The target is a bacterial YdhG-like domain-containing protein.

Target sequence: MATMQPKSTRKPPEPSDDHAPIAAWIKSTMPDLQPILAHLDGQIRKALPEASYALKWKKAYYGLPDKGWVIELVAYDVSVNVVFFAGAKFDPPPPLGEGSRYVKVRSLEEAKATTVASWIGQAGEHPGWK

Starting antibody Fv, with the heavy chain (HC) and light chain (LC) each numbered sequentially: VH: EVQLQESGPGLVKPSETLSLTCTVSGFSVSKKFISWVRQPPGKGLEWLGVMFYYAGPFYNSVFKSRLTISKDNSKNQVSLKLSSVTAADTAVYYCARSENWDGIIAYWGQGTLVTVSS VL: DIVLTQSPDSLAVSLGERATINCRASESVYGILYNSLHWFQQKPGQPPKLLIYRASNRESGIPDRFSGSGSRTDFTLTISSLQAEDVAVYYCHQNVQLPLTFGGGTKVEIK

Computed backbone of the complex, before any changes:
């Protein structure tokens, strides 16, 4: 069994209205992931127009007033994890994780799936990480 | 009980604007996706667009330049406007609700026939 | 856009015999979790009625003579023993991507 990090004592990142750090972060990811991340970012911002942002630990965070962080994007070498902090409450729950649940997105076609759009919308309805 | 009802003028003159209202009960338009679908007489189903509860509308690109979908949460209504109509726009118009996340159009109104004629 | 092509355009089947309807998608309708391909029945003067969702799941209240199968791009609706009340037009529908699209329909009649 791999050594696991201890349970996190991390504080939620400080929210900002400034999207520029996320836009810059997307440009620093693997070239093949950039269209995927750009699509997801645009979709999240359209669905959650009052979103605040943070970039911390090489992860993009999207938050809402009174709900905290509701969505996190994590870029790997060939896939993006879209993490939903309240994902266990979604219908259906995203396939991976437990309380915070996530989906791996490996192509622009997958990012465009209506299931992903639905999860993004559901994220706006539940409290996340405060 | 979930119900959707389309209403509006059954006859519209060419070049004018077709305007329909979907009045719903048993749920709130602030909580569900509402699609508009039409069916020309004797022909298949055409999806026009959807009103998301969390965002603005998305339109089928074929109709996008002429189509407006809007909602009124206080009246529990979703409206459709299609401008510059021709005889090709004669159809039965349906509004329909998706289940939450799955997007399947499971609940349909009875439909209303709109005829475009001089 | 995802084009759904149904075949045949019309089908005449004797009472109690099997009816088979095909739907081919121009792109996979699998998306992320499952095949987002659905089947509707429409009788004259009525709105469409959901029969089968996610390729193979019968909607509540639908008789077990209706079944769906297939994956990704190729799908089939089967009526195992056609009844008089099954005379209708059948549509496949995808909701994996916007714009949502329907197949052209298959008219099923009694032979």
């Amino acid at each position: 069994m791999a050594t696991m990090q201890p349970k996190s004592t991390r504080k939620p990142p400080e929210p900002s209205d400034d999207h520029a750090p996320i836009a810059a972060w997307i440009k620093s990811t693997m070239p093949d992931l950039q269209p995927i991340l750009a699509h997801l970012d645009g979709q999240i911002r359209k669905a959650l127009p009052e979103a605040s942002y943070a970039l911390k630990w090489k992860k993009a965070y999207y938050g809402l007033p009174d709900k905290g962080w509701v969505i996190e994007l994590v870029a790997y070498d060939v896939s993006v994890n879209v993490v939903f902090f309240a994902g266990a409450k979604f219908d259906p729950p995203p396939p991976l994780g437990e309380g915070s649940r996530y989906v791996k997105v490996r192509s622009l076609e997958e990012a465009k799936a209506t299931t992903v759009a639905s999860w993004i919308g559901q994220a706006g309805e539940h409290p996340g990480w405060k | 009980e979930v119900q959707l009802q389309e209403s509006g003028p059954g006859l519209v003159k060419p070049s004018e604007t077709l305007s329909l209202t979907c009045t719903v009960s048993g749920f709130s338009v602030s909580k569900k996706f509402i699609s508009w679908v039409r069916q020309p007489p004797g022909k298949g189903l055409e999806w026009l667009g959807v009103m998301f509860y969390y965002a603005g509308p998305f339109y089928n690109s074929v109709f996008k330049s002429r189509l407006t979908i809007s909602k009124d949460n206080s009246k529990n209504q979703v409206s459709l406007k299609l401008s510059s109509v021709t005889a090709a726009d004669t159809a039965v118009y349906y509004c329909a609700r998706s289940e939450n996340w799955d997007g399947i159009i499971a609940y349909w109104g009875q439909g209303t026939l709109v005829t475009v004629s001089s | 856009d995802i084009v759904l092509t149904q075949s045949p355009d019309s089908l005449a089947v004797s009472l109690g015999e099997r009816a088979t309807i095909n739907c081919r998608a121009s792109e996979s309708v699998y998306g992320i979790l499952y095949n987002s391909l659905h089947w509707f029945q429409q009788k004259p003067g009525q709105p469409p009625k959901l029969l089968i969702y996610r390729a193979s799941n019968r909607e509540s209240g639908i008789p077990d003579r209706f079944s769906g199968s297939g994956s990704r791009t190729d799908f089939t609706l089967t009526i195992s023993s056609l009844q008089a009340e099954d005379v209708a037009v059948y549509y496949c529908h995808q909701n994996v991507q916007l714009p949502l699209t329907f197949g052209g329909g298959t008219k099923v009649e009694i032979k």

All structures and outcomes here are model predictions, untested by experiment.

## Candidate 1

In the starting design, our first reference, LC Ile32 packs against target Val103, Glu110 and Trp119, and LC Asn95 hydrogen-bonds to the backbone of target Thr114. Is it true that mutating Ile32 to His and Asn95 to Asp would leave binding unaffected?

No, predicted binding drops sharply, and no reliable pose emerges. His may be too polar for this largely hydrophobic patch, and Asp cannot donate the hydrogen bond that an amide can.

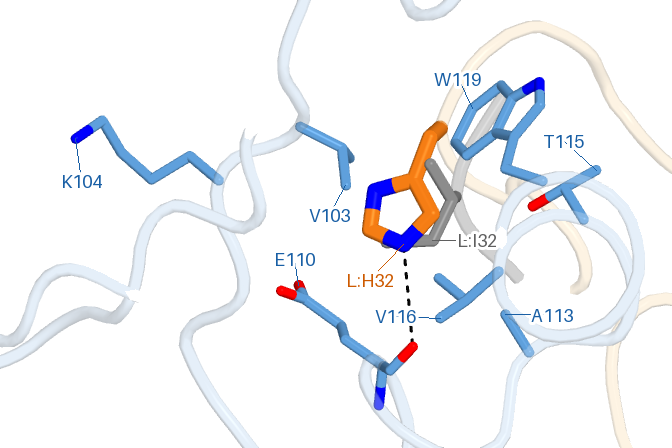
LC Ile32 to His near target Val103, Glu110 and Trp119, with the old side chain gray, the new one orange and target residues blue. These views use one predicted model apiece and draw its polar contacts as dashes; some don't hold up in repeat predictions, and the text doesn't count them.

## Candidate 2

HC Tyr54 rests on target Ala47 and Gly121 and hydrogen-bonds to the Ala117 backbone. Would a variant with Tyr54 to Gln, plus LC Ile32 to Tyr at the Val103 patch, bind better or worse than the reference?

Much worse, by prediction, with no dependable placement. Gln gives up the ring's broad surface, and Tyr may crowd the space that Ile fills.

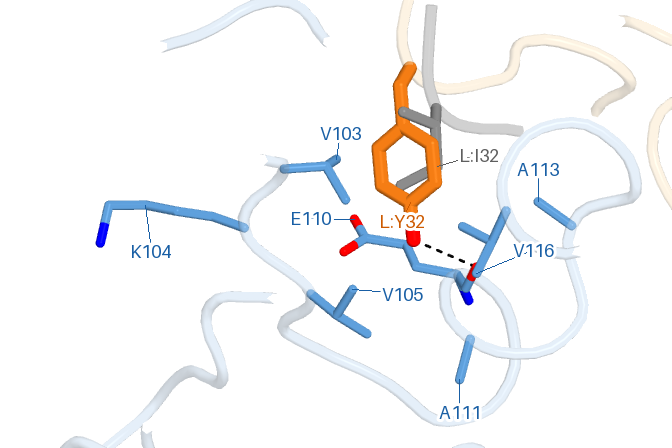
LC Ile32 to Tyr near target Val103, Glu110 and Val116.

## Candidate 3

HC Tyr53 packs against and hydrogen-bonds to target Glu125, while LC Leu33 lies on target Pro95 and Trp119. With Tyr53 to Leu and Leu33 to Asp, does the antibody hold on as well as before?

No, its predicted hold is far weaker and its position uncertain. Leu has no hydroxyl to offer, and burying Asp against two nonpolar rings is probably costly.

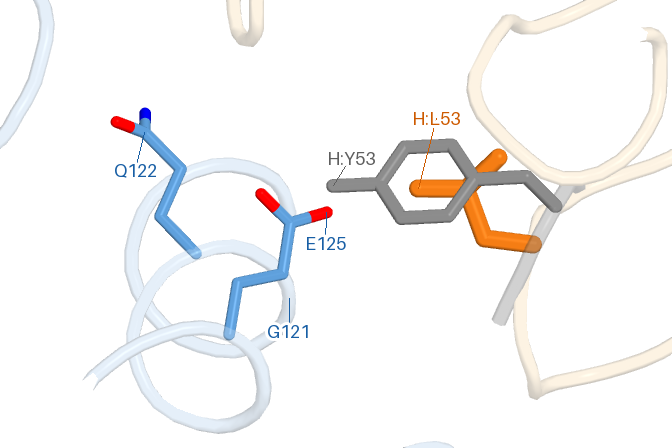
HC Tyr53 to Leu, overlaid on the reference pose near target Gly121, Gln122 and Glu125.

## Candidate 4

HC Trp101 covers target Asp91 and Pro92, and its backbone hydrogen-bonds to Ser118, which HC Asn100 only grazes. Would Trp101 to His and Asn100 to Val be worth keeping, together with HC Tyr54 to Met at the Ala47 contact?

No, predicted binding declines. His101 packs on and hydrogen-bonds to target Asp91, Val100 makes no lasting contact, and Met54 shifts to target Gly124 and Glu125. HC Phe33, Phe52 and Tyr53 gain packing, apparently too little to offset the lost hydrogen bonds to target Ala117 and Ser118.

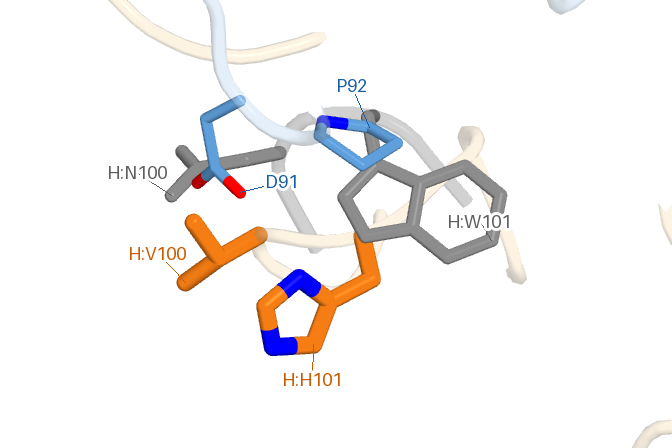
HC Trp101 to His and Asn100 to Val near target Asp91 and Pro92, with the reference overlaid on the new pose.

## Candidate 5

HC Ala55 brushes target Lys46, HC Pro57 has no steady contact, and HC Trp101 meets target Asp91, Pro92 and Ser118. Do Ala55 to Gly, Pro57 to Thr and Trp101 to Met leave binding intact?

Yes, predicted binding is essentially untouched, and the reference stays. Met101 packs on target Ser118, while Gly55 and Thr57 make no stable contacts. HC Tyr53 gains packing on target Gly121 and a hydrogen bond to the Gln122 backbone, but HC Tyr54 loses its bond to Ala117. Gains and losses seem to cancel.

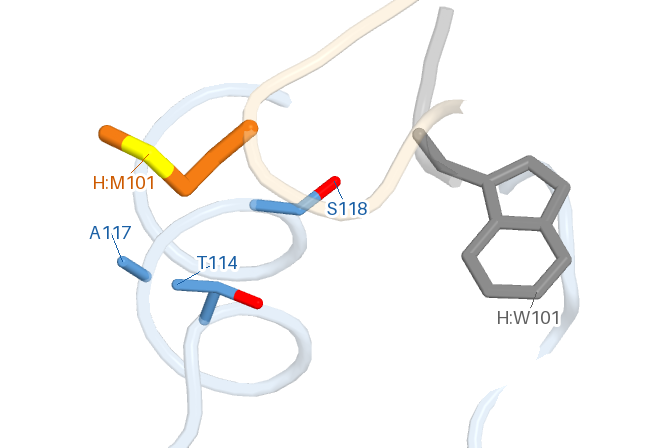
HC Trp101 to Met near target Thr114, Ala117 and Ser118, with the reference overlaid on the new pose.

## Candidate 6

HC Tyr53 and Tyr54 span target Glu125, Gly121, Ala117 and Ala47, and LC Gly31 lightly touches target Glu110 and Ala113. Do Tyr53 to Val, Tyr54 to Gly and Gly31 to Asp tend to improve or spoil binding?

They spoil it badly in the model, which finds no convincing pose. Removing both rings probably strips away much of the packing, and Asp31 may repel target Glu110.

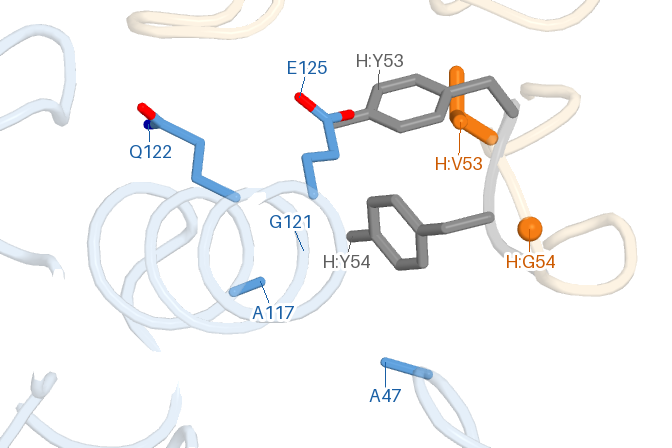
HC Tyr54 to Gly and Tyr53 to Val, overlaid on the reference pose near target Ala47, Ala117 and Glu125.

## Candidate 7

LC Tyr34 skims target Pro92 and Thr115, and LC Leu98 skims target Thr114. Is it true that Tyr34 to Asn and Leu98 to Thr would leave binding unaffected?

No, computed binding falls steeply and the pose is unresolved. Such light contacts do not explain the loss, though smaller, more polar residues might support the loops poorly.

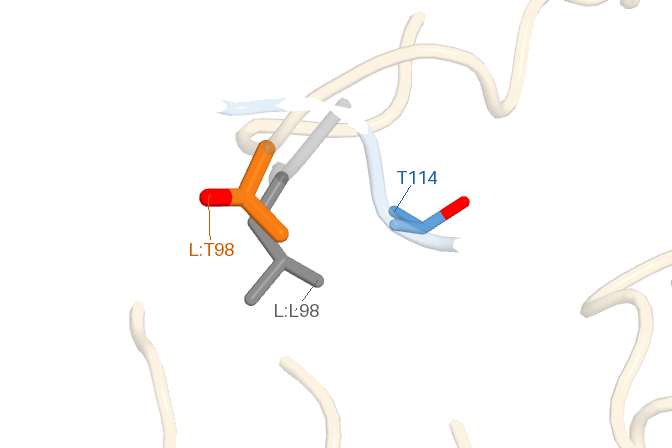
LC Leu98 to Thr beside target Thr114.

## Candidate 8

HC Tyr54 contacts target Ala47, Ala117 and Gly121, and LC Leu33 contacts target Pro95 and Trp119. Would Tyr54 to Gln with Leu33 to Phe bind better or worse than the reference?

Far worse, the model predicts, without settling on a pose. Phe is hydrophobic but may be too bulky. However, Gln54 also appears in candidate 2 and could account for both losses.

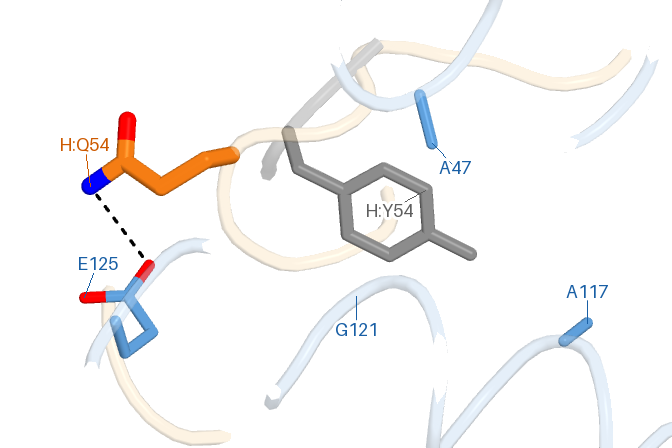
HC Tyr54 to Gln near target Ala47, Ala117 and Gly121.

## Candidate 9

HC Tyr53 hydrogen-bonds to target Glu125, and LC Leu33 sits against target Pro95 and Trp119. With Tyr53 to Asp and Leu33 to Ile, does the antibody hold on as well?

No, it is predicted to hold less well. Ile33 keeps both contacts and adds target Thr115, but Asp53 puts a negative charge beside Glu125, the likelier cause. HC Trp101 also trades target Asp91 and Pro92 for Gln122.

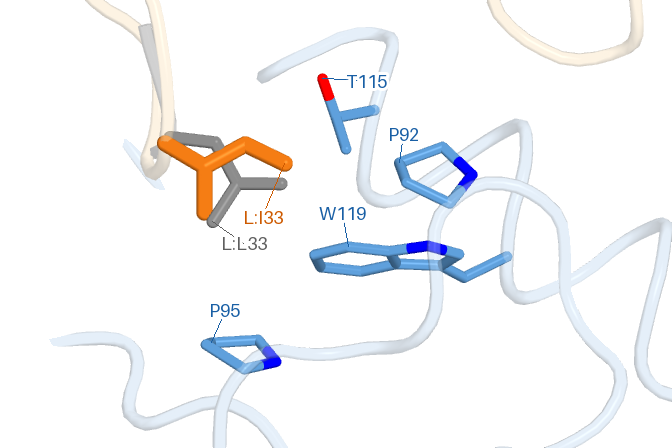
LC Leu33 to Ile near target Pro95, Thr115 and Trp119.

## Candidate 10

HC Tyr53 and Tyr54 lie along the target helix running from Ala117 to Glu125, and LC Leu98 just reaches target Thr114. Would Tyr53 to Glu, Tyr54 to Ala and Leu98 to Asp be worth keeping?

No, expected binding declines greatly, with no trustworthy pose. Glu53 may repel target Glu125, while Ala54 and Asp98 both give up nonpolar surface.

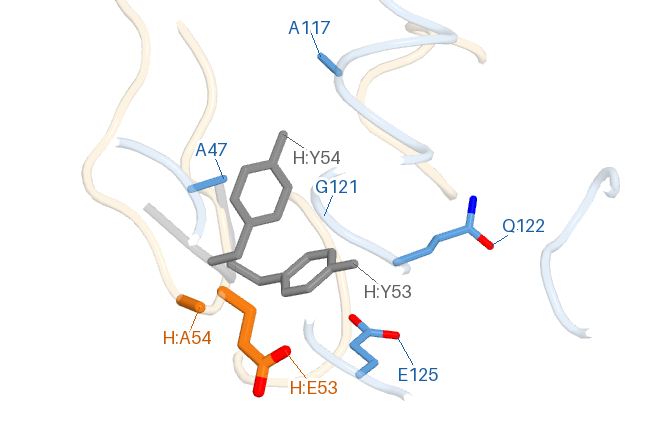
HC Tyr54 to Ala and Tyr53 to Glu, overlaid on the reference pose near target Ala47, Ala117 and Glu125.

## Candidate 11

HC Trp101 packs on target Asp91 and Pro92, LC Ile32 on target Val103, Glu110 and Trp119, and LC Val96 forms a backbone-to-backbone hydrogen bond with target Thr114. Do Trp101 to Gln, Ile32 to Asn and Val96 to Tyr leave binding intact?

No, they impair predicted binding and leave the pose in doubt. Two amides replace hydrophobic side chains, plausibly weakening packing. The effect of Tyr96 cannot be separated out.

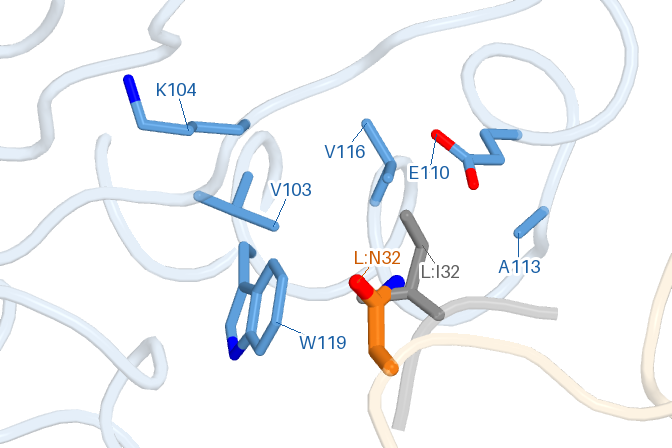
LC Ile32 to Asn, overlaid on the reference pose near target Val103, Glu110 and Trp119.

## Candidate 12

HC Tyr53 faces target Glu125, LC Leu33 faces target Pro95 and Trp119, and LC Leu98 borders target Thr114. Do Tyr53 to Asp, Leu33 to Arg and Leu98 to His tend to improve or spoil binding?

They are predicted to spoil it severely, and no clear pose forms. Candidate 9 also carries Asp53 yet loses less, which points to Arg33, a charge in a nonpolar site, or to His98.

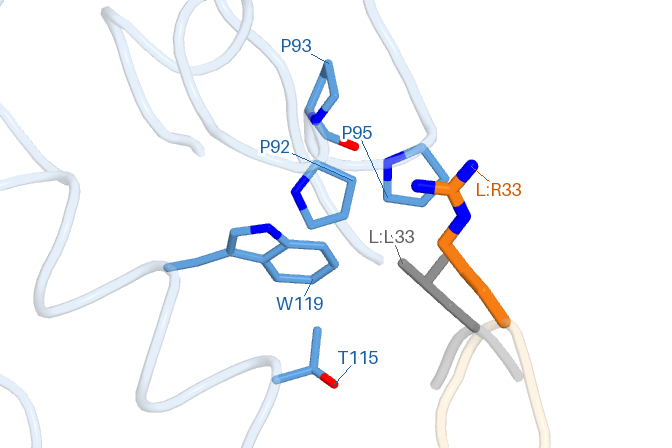
LC Leu33 to Arg, overlaid on the reference pose near target Pro95, Thr115 and Trp119.

## Candidate 13

HC Ala55, HC Asn100 and LC Leu98 make only glancing contact with target Lys46, Ser118 and Thr114, respectively. Is it true that Ala55 to Gln, Asn100 to Arg and Leu98 to His would leave binding unaffected?

No, modelled binding drops heavily, with no secure placement. The contacts offer little explanation, though every polar replacement of Leu98 so far has accompanied a large loss.

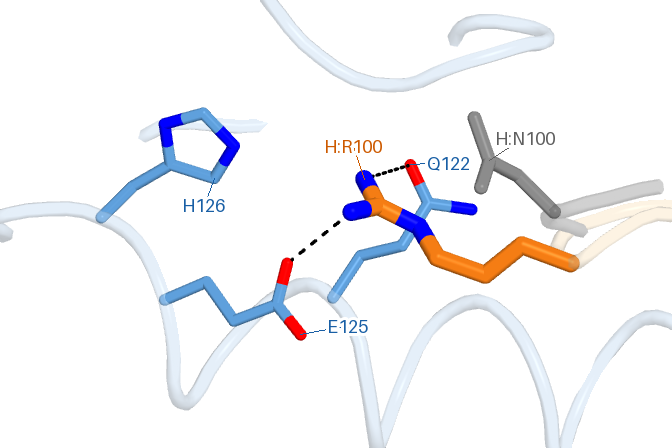
HC Asn100 to Arg near target Gln122, Glu125 and His126.

## Candidate 14

LC Gln97 grazes target Glu109, Lys112 and Thr114, and LC Leu98 grazes Thr114 too. Would Gln97 to Tyr with Leu98 to Phe bind better or worse than the reference?

Better, by prediction, and this becomes the reference. Tyr97 packs on target Glu109, Lys112 and Ala113, and Phe98 on Thr114, so the rings probably fill space left open before. HC Phe52 and Tyr53 gain packing on target Ala117 and Gly121, while HC Trp101 exchanges Pro92 for Gln122.

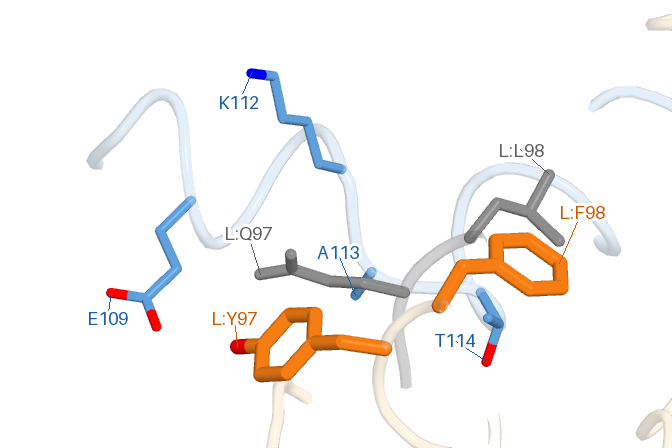
LC Gln97 to Tyr and Leu98 to Phe near target Glu109, Lys112, Ala113 and Thr114.

## Candidate 15

Neither HC Glu99 nor LC Glu59 touches the target consistently. With Glu99 to Arg and Glu59 to Ala, does the antibody hold on as well as before?

Yes, and even better in the model, so both mutations join the reference. Neither new residue makes steady contact, although LC Ile32 gains packing on target Val116. The cause is unclear, but less negative charge may suit a site bearing several acidic residues.

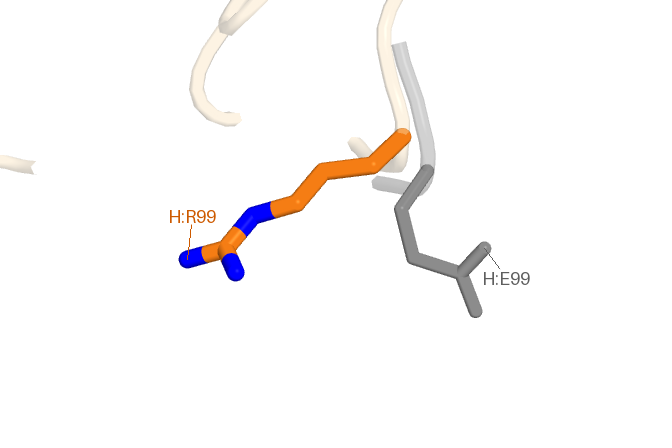
HC Glu99 to Arg, with no target residue close enough to draw.

## Candidate 16

HC Phe52 packs on target Ala117, LC Tyr34 brushes target Pro92 and Thr115, and LC Tyr97 covers target Glu109, Lys112 and Ala113. Would Phe52 to Trp, Tyr34 to Leu and Tyr97 to Glu be worth keeping?

No, predicted binding declines sharply and the pose becomes unreliable. Glu97 may repel target Glu109, Trp52 may crowd the helix, and Leu34 lacks a possibly supportive ring.

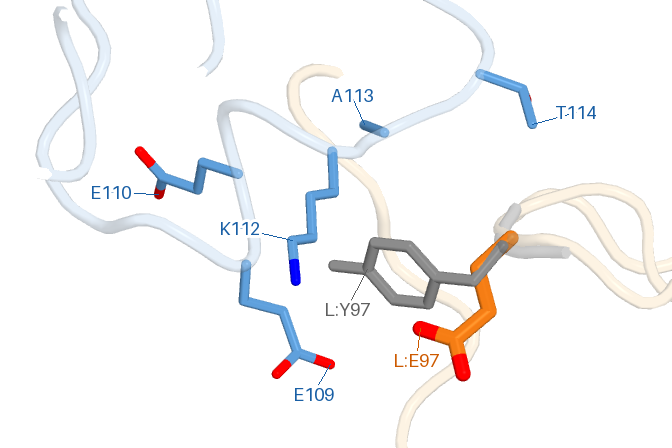
LC Tyr97 to Glu near target Glu109, Lys112 and Ala113.

## Candidate 17

HC Gly56 and LC Ser36 have no steady target contacts. HC Trp101 now packs on target Gly121, Gln122 and Glu125 and keeps its backbone bond to Ser118. Do Gly56 to Thr, Ser36 to Gln and Trp101 to Met leave binding intact?

Yes, they improve predicted binding, and all are kept. Thr56 packs on target Lys46, and Gln36 hydrogen-bonds to target Thr114 and Thr115. Met101 retains the Ser118 bond and packs on target Gln122 and Asp91, which HC Asn100 now also meets. The added reach at 56 and 36 plausibly helps, though no mutation is isolated.

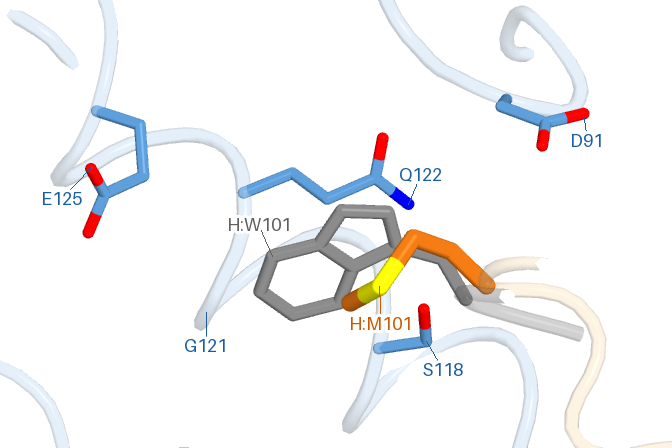
HC Trp101 to Met near target Asp91, Ser118 and Gln122.

## What the target wants

The best design combines the mutations of candidates 14, 15 and 17, has a confidently modelled interface, and is predicted to bind far better than the start.

Final sequence: VH: EVQLQESGPGLVKPSETLSLTCTVSGFSVSKKFISWVRQPPGKGLEWLGVMFYYATPFYNSVFKSRLTISKDNSKNQVSLKLSSVTAADTAVYYCARSRNMDGIIAYWGQGTLVTVSS VL: DIVLTQSPDSLAVSLGERATINCRASESVYGILYNQLHWFQQKPGQPPKLLIYRASNRASGIPDRFSGSGSRTDFTLTISSLQAEDVAVYYCHQNVYFPLTFGGGTKVEIK

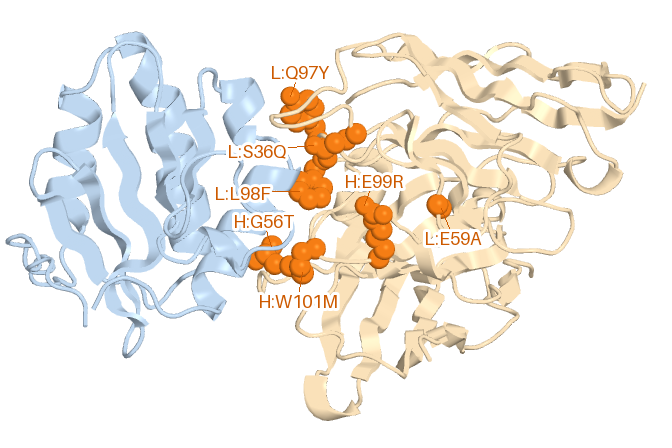
The final complex, with the target pale blue, the binder pale orange and side chains that differ from the start as orange spheres.

Although mutations were always tried in groups, the predictions favor a consistent pattern. On the LC, they favor aliphatic residues at 32 and 33 against target Val103, Pro95 and Trp119, and aromatic rings at 97 and 98 against the stretch from Glu109 to Thr114. Target Thr114 also takes hydrogen bonds from LC Asn95, the Val96 backbone and Gln36.

On the HC, they favor Phe52, Tyr53 and Tyr54 against target Ala117, Gly121 and Ala47, Thr56 against Lys46, and Met or Trp at 101 with its backbone bonded to Ser118. In the final model, HC Phe33 also packs on target Ser118, and HC Lys31 forms a salt bridge with Glu125.

The predictions argue against removing the rings at HC 53 and 54 or LC 34, placing polar residues at LC 32, 33 or 98, and putting acids near target Glu109, Glu110 or Glu125. One such pairing, LC Glu27 beside target Glu109, remains in the final design.